Reshaping a nanobody against a PqqD family protein

The surface covered by this nanobody lay where a set of strands met neighbouring helices, and it offered exposed backbone, a hydrophobic patch and some acidic side chains. It belonged to a PqqD family protein from Micromonosporaceae, and the sequence used may be one domain of that protein.

Target sequence: MTGAAEPVYRVAPAGTAWRRAGDEIVVLDTTSSVYFGLDRSGALLWTRLVDGATSTELVAALTADTPVPAERAVADVRRFLDALLHHGLIQST

Starting nanobody: QVQLVESGGGSAQPGGSLRLSCAVSGSISNIYSIGWFRQAPGKQRELVARISRRGGSTNYADSVKGRFTISRDNGWNTVYLQSNSLKPEDSAVYYCNVRIPLVGGSAYELYWGQGTQVTVSS

The predicted pose of the binder on its target:
Amino acid sequence: MTGAAEPVYRVAPAGTAWRRAGDEIVVLDTTSSVYFGLDRSGALLWTRLVDGATSTELVAALTADTPVPAERAVADVRRFLDALLHHGLIQST
Amino acid sequence: QVQLVESGGGSAQPGGSLRLSCAVSGSISNIYSIGWFRQAPGKQRELVARISRRGGSTNYADSVKGRFTISRDNGWNTVYLQSNSLKPEDSAVYYCNVRIPLVGGSAYELYWGQGTQVTVSS
């Protein structure tokens, strides 16, 4: 049995501002002045990332909201996290 | 990487029409949707109409349904808002907005134009 802990992902506390717009979220990277939008599913995941979440927790949240195959949910969450990490909107611990 | 230029604003009489244009340039192959938003003095910016690249589906604010029509050219280089039966409450700055998806995601980059004024006399 592996005891390795999963990384916890969290919204970057510096340089990121955000607000809800309906069921979507608008994010501003204040260091680059680039705006990002998150659709309904992205906003769901973002609200978990505000408090910190593992990939496993994000997959569970997505599948509870939208009935999709588990393999698709895993792939979608991985791509979402990779994109947010690449743009510096989240960090891992 | 995307530039947006609105045009076609101006003054109209009640019941009149204006055709707004949004010229889109830069890296346009990845556009997810193009929309028109408007902002009247003292109010928040609100969606007017949106057209999605995949499937071509449209979405309109209730306040403009049946009066406004969003369309685009075949290359998505220009998006239009045909604004008919104009009312004084349609007076606002109209903004073009583009959403470009991040790779595989439920996240998008958002691009805005500088806006074009529409004024409908009372």

Residues are numbered sequentially along each chain, with no antibody scheme. Every structure and outcome here came from computational prediction of the interface, and nothing was measured.

At the start, the binder's CDR3 loop made the contacts. Its Leu110, Tyr108 and Ser106 formed backbone hydrogen bonds with the target's Tyr35, Gly37 and Asp39, respectively, much like an extra strand. Binder Leu102 rested against target Phe36, Ala83 and His87, and binder Arg99 formed a salt bridge with target Glu24. Each step changed the binder and was compared with the best design so far.

Step 1. The change G104Q, in CDR3, was predicted to be beneficial. The glycine had only grazed target Arg79, and the glutamine found no lasting partner. Binder Val103 settled against Arg79, while Leu102 lost target Ala83 and Ser106 lost a hydrogen bond to target Asp39. The loop may have shifted favourably, but the contacts gave no clear explanation. Gln104 was kept.

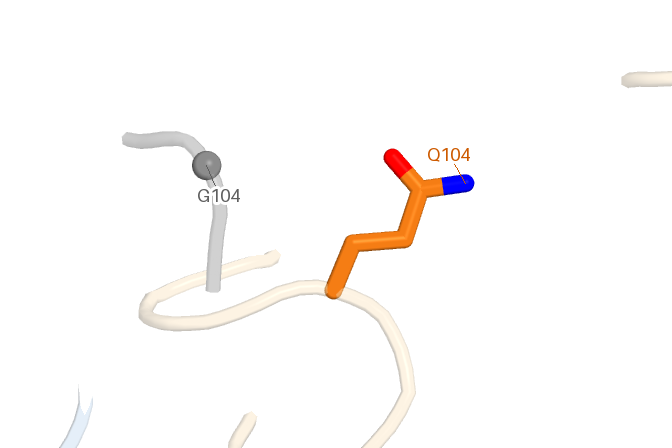
G104Q, with the old binder laid onto the new pose and no target residue near enough to draw; close-ups show old side chains in gray, new ones in orange and target residues in blue. These views use one predicted model apiece and draw its polar contacts as dashes; the text goes by what most predictions agree on, which may be fewer bonds.

Step 2. V103W, next door, was predicted to be severely harmful. Valine had lain against Arg79 on the target's helix, whereas with tryptophan the complex could not be modelled reliably. The large indole ring plausibly did not fit between loop and helix, and valine stayed.

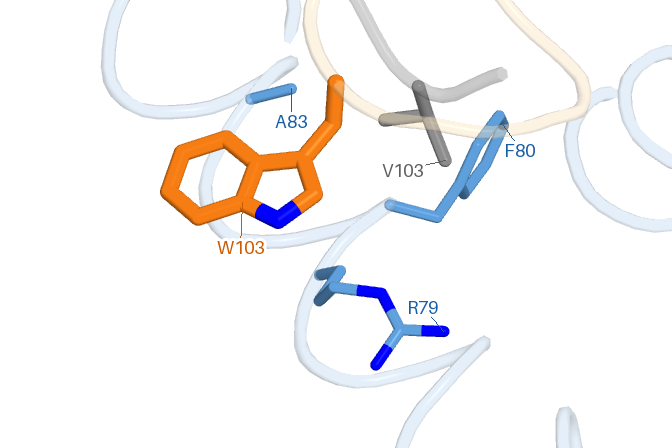
V103W beside target Arg79, Phe80 and Ala83.

Step 3. For A107Q, also in CDR3, the prediction was strongly deleterious. Alanine had touched target Phe80, and the glutamine variant had no dependable binding pose. A polar amide may have been costly in that hydrophobic spot, where it would shed water with few hydrogen bonds in return. The change was dropped.

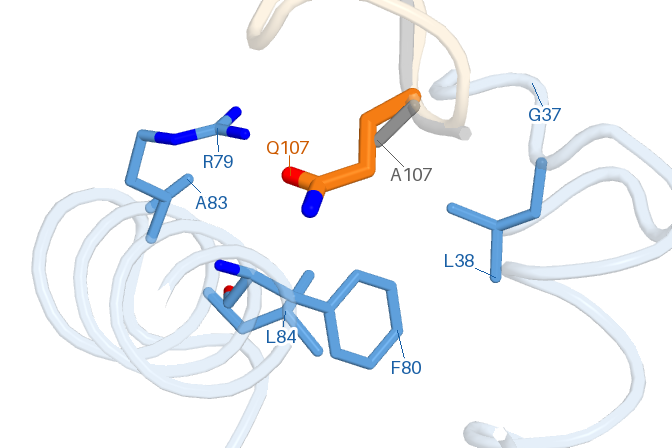
A107Q near target Leu38, Phe80, Ala83 and Leu84.

Step 4. Together, L102I and E109R were predicted to be helpful. Isoleucine preserved the leucine's contacts with target Phe36 and His87, while position 109 moved from target Phe36 to Val34. Binder Arg50, in CDR2, gained a salt bridge with target Glu24, and Leu110 picked up target Val26 again, though Ala107 slipped off Phe80. Swapping a negative charge for a positive one may have suited a site with acidic residues, but neither change was tested alone. Both were carried forward.

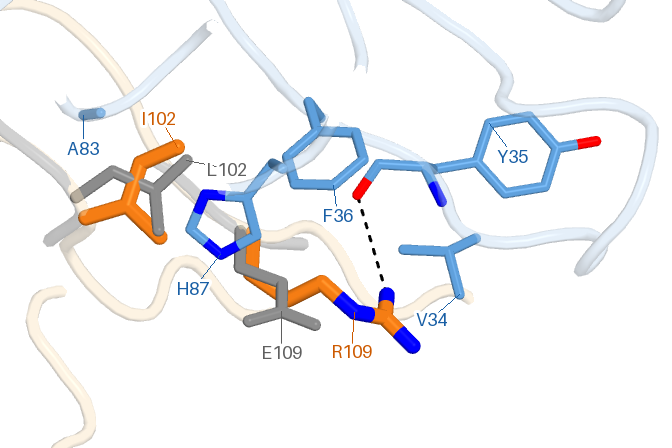
L102I and E109R with target Val34, Phe36 and His87.

Step 5. R109L with L110V was predicted to be deleterious. Leu109 lay on target Phe36 instead of Val34. At 110, leucine had spread across target Val26, Tyr35, Phe36 and Gly37, but the shorter valine reached only Tyr35, keeping the backbone bond there. The smaller footprint or the lost charge could have been responsible, and both changes were discarded.

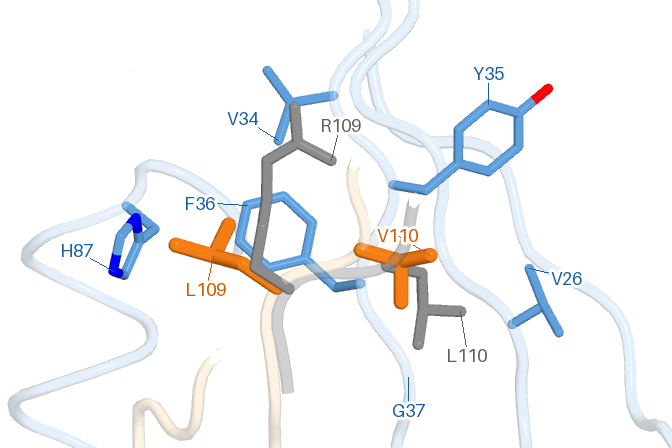
R109L and L110V with target Val26, Val34, Tyr35 and Phe36.

Step 6. The pair Y108R and L110F was predicted to be harmful. Arg108 held the backbone bond to target Gly37 and replaced the tyrosine's packing and hydrogen bond at Asp39 with salt bridges to Asp39 and Glu24. However, binder Arg50 lost its own bridge to Glu24, and Phe110 missed target Val26. The new charge pairs may partly have displaced an existing one. Neither change was kept.

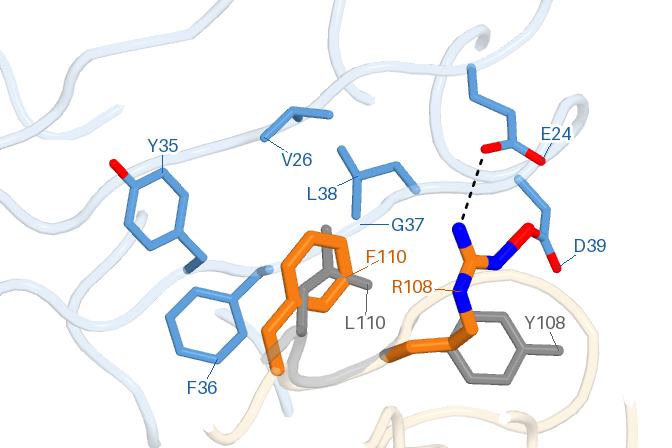
Y108R and L110F with target Glu24, Val26, Gly37 and Asp39.

Step 7. R50K and Y108P were predicted to be very harmful in combination. Arg50 had paired with target Glu24, and Tyr108 had bonded to the backbone of target Gly37; afterwards, no credible pose emerged. Proline lacks an amide hydrogen and restricts the backbone, so it probably disrupted the strand pairing, although the lysine could have contributed. The pair was set aside.

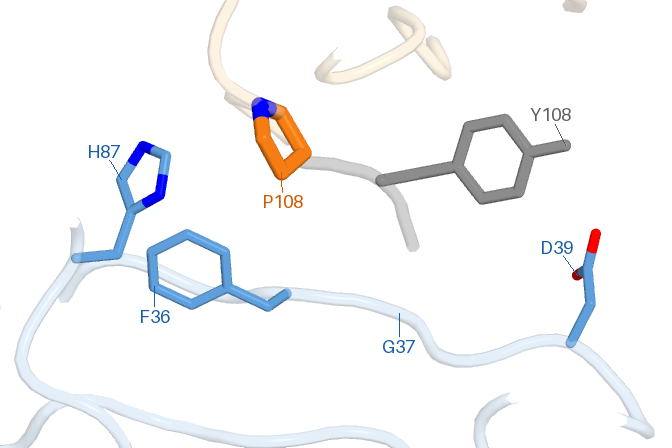
Y108P, laid onto the earlier design's pose, near target Phe36, Gly37 and Asp39.

Step 8. Combining S106D with R109L gave a deleterious prediction. Like serine, Asp106 bonded to the backbone of target Asp39 and touched Phe80, while Leu109 again traded Val34 for Phe36. An acid beside Asp39 may have been repelled, but R109L had now appeared in two losing variants and was also a suspect. The best design so far stood.

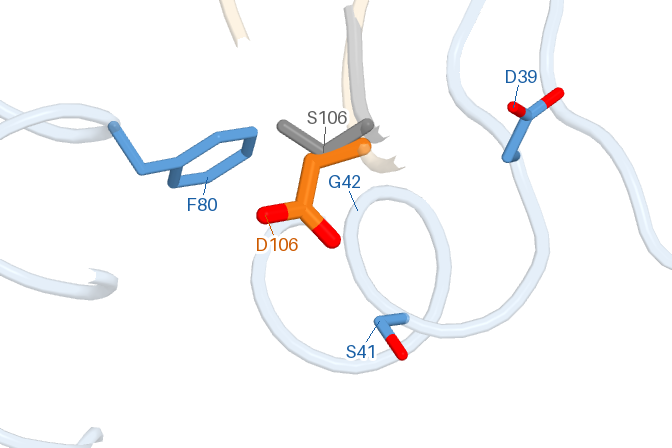
S106D beside target Asp39, Ser41, Gly42 and Phe80.

Step 9. On its own, L110D was predicted to be harmful. Aspartate retained the backbone bond to target Tyr35 and still touched Tyr35 and Phe36, but gave up Val26 and Gly37. Binder Arg99 regained target Glu24 and Ala107 returned to Phe80, apparently without making up for the lost hydrophobic cover. Leucine remained.

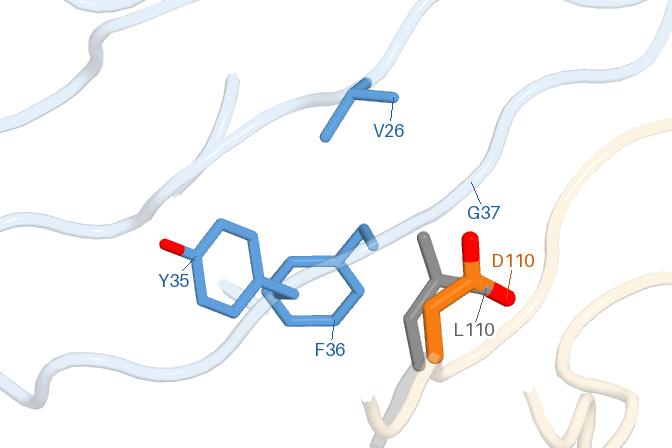
L110D with target Val26, Tyr35, Phe36 and Gly37.

Step 10. R50K paired with S106K was predicted to be neutral. Lys50 let go of target Glu24. Lys106 kept the serine's contacts, extended over target Ser41, Gly42, Leu45 and Leu62, and formed a salt bridge with Asp76. Gain and loss may have cancelled, and neither change was adopted. That Lys50 was tolerated here pointed further toward proline as the trouble in step 7.

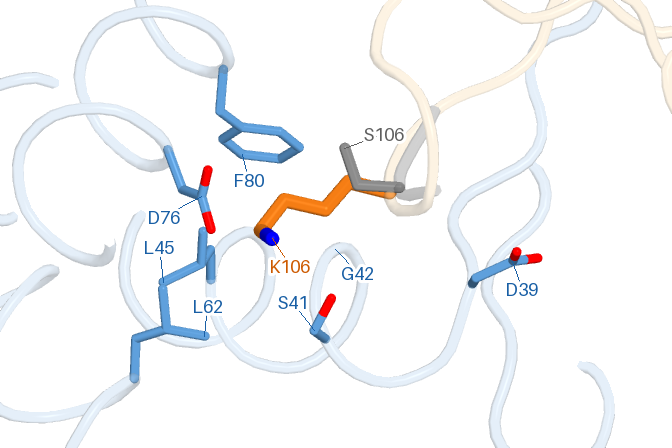
S106K with target Asp39, Leu45, Leu62, Asp76 and Phe80.

Step 11. For R99F with L110F, the predicted effect was strongly deleterious. In the best design so far, Arg99 had paired with target Asp39 and Leu110 had covered the strand around Tyr35, but this variant could not be placed with confidence. Phe110 had allowed a pose in step 6, so replacing the charged Arg99 with an aromatic ring was the likelier cause. Both were rejected.

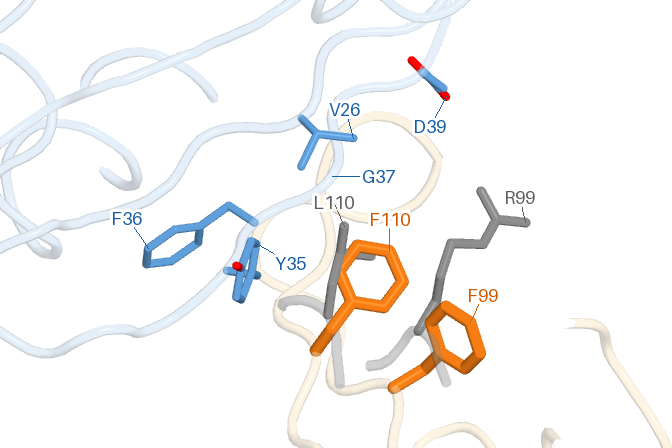
R99F and L110F near target Val26, Tyr35, Phe36 and Asp39.

Step 12. G105D plus L110H was predicted to be harmful. Asp105, like the glycine, only skimmed target Asp39 and Ser41. His110 kept the Tyr35 backbone bond and added a hydrogen bond to target Glu24, but lost Val26 and Gly37. Either that thinner packing or an extra acid near Asp39 might explain the result, and the pair went no further.

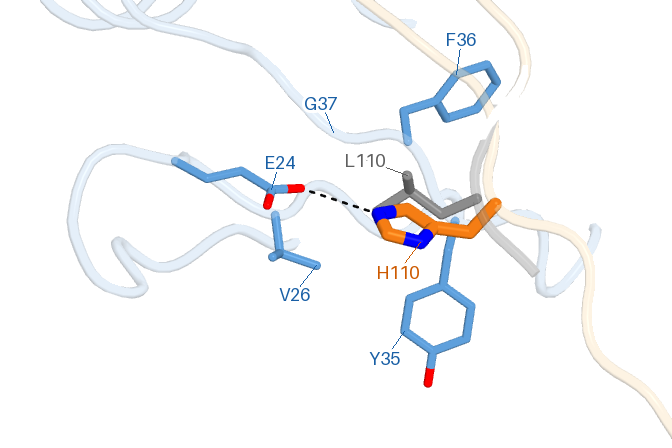
L110H with target Glu24, Val26, Tyr35 and Phe36.

Step 13. A107L together with L110D was predicted to be beneficial. Alanine had only brushed the hydrophobic patch, whereas leucine nestled among target Phe36, Leu38, Phe80, Ala83 and Leu84. Asp110 behaved as in step 9, and binder Arg99 again paired with target Glu24. Since L110D alone had hurt this same design, the credit most likely belonged to Leu107. Its contrast with the similarly sized glutamine suggested that the pocket favoured nonpolar bulk. Both changes entered the best design so far.

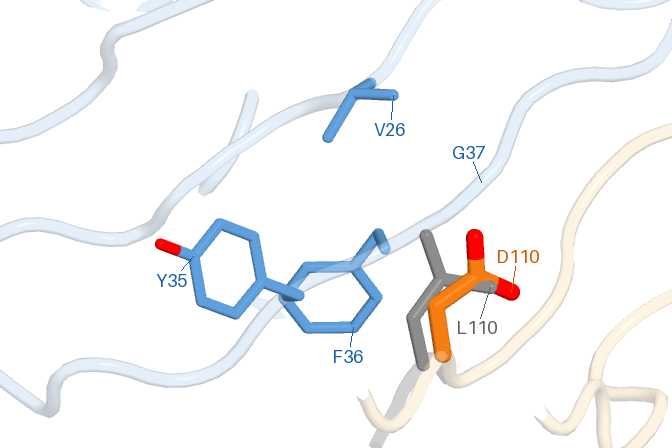
L110D against target Tyr35 and Phe36, with Val26 and Gly37 nearby.

Step 14. The single change G105T was predicted to be deleterious. Threonine stayed at the fringe of target Asp39 and Ser41, merely adding a glancing approach to Gly42. The contacts did not account for the loss, though the loop may have needed glycine's backbone freedom, which would fit step 12 too. Gly105 was retained.

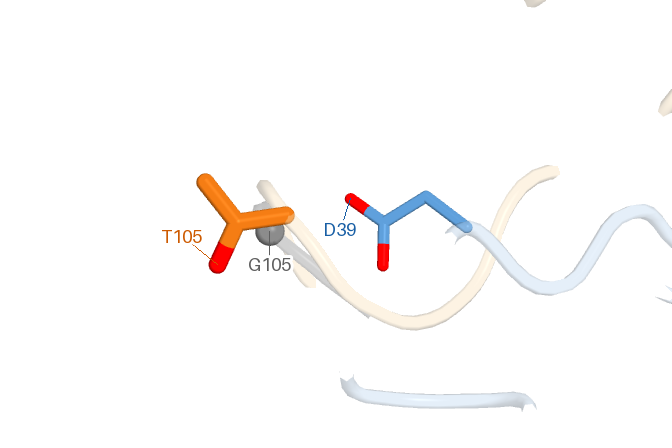
G105T beside target Asp39.

Step 15. Q104P and S106G were jointly predicted to be helpful. Neither glutamine nor proline at 104 held a target contact. Gly106 preserved the backbone hydrogen bonding to target Asp39 while giving up the serine's touch on Phe80. With no new contacts to explain the gain, a better loop shape was one possibility, as proline stiffens a turn and glycine permits unusual angles. Their contributions could not be separated, and both were kept.

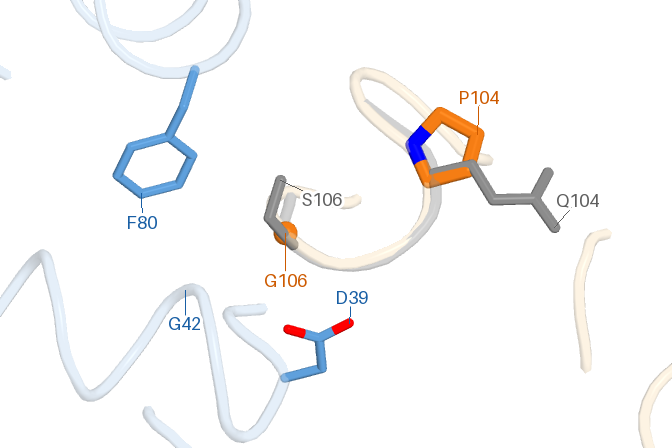
Q104P and S106G with target Asp39, Gly42 and Phe80.

Step 16. In CDR1, S29A with Y32D was predicted to be harmful. Neither position engaged the target steadily before or after, so any effect was presumably indirect, perhaps through overall charge or support for CDR3. The original residues stayed.

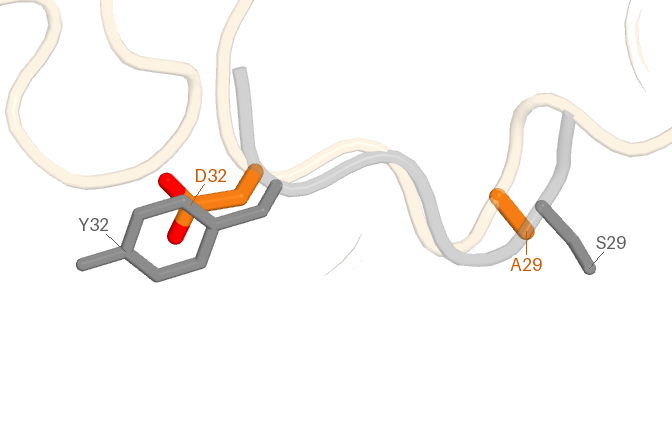
S29A and Y32D, with no target residue close enough to be drawn.

The overall best was the design from step 15, which differed from the start by L102I, G104P, S106G, A107L, E109R and L110D. It was predicted to be far better than the starting nanobody, with a confidently modelled interface.

Final nanobody: QVQLVESGGGSAQPGGSLRLSCAVSGSISNIYSIGWFRQAPGKQRELVARISRRGGSTNYADSVKGRFTISRDNGWNTVYLQSNSLKPEDSAVYYCNVRIPIVPGGLYRDYWGQGTQVTVSS

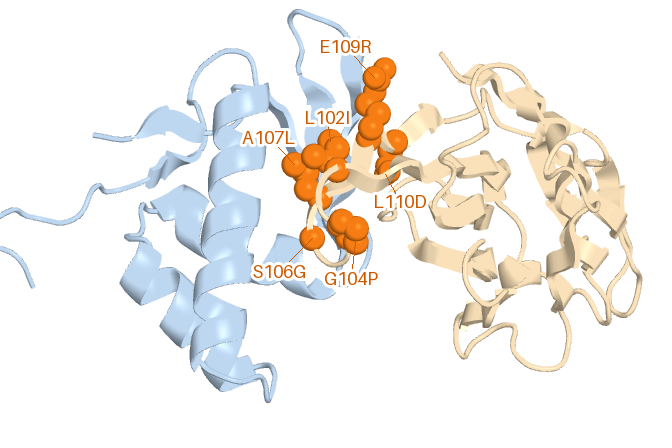
The whole final complex, with the target in pale blue, the binder in pale orange and side chains that differ from the start as orange spheres.

For this target, the predictions favoured a CDR3 whose backbone at 106, 108 and 110 paired with target Asp39, Gly37 and Tyr35, anchored by a nonpolar leucine at 107 in the pocket between strand and helix. Around it, they favoured modest hydrophobic residues, Ile102 on target Phe36 and His87 and Val103 on Arg79, and a Pro104–Gly105–Gly106 turn. Binder Arg50 and Arg99 met the acidic target Glu24, while Tyr108 lay on Asp39, Arg109 on Val34 and framework Trp112 on Tyr35. At 110, leucine was preferred in the only direct comparison, even though aspartate travelled into the final design. The predictions argued against great bulk at 103, a polar side chain at 107 and replacing Gly105, and, from paired changes only, against proline at 108 and losing the arginine at 99.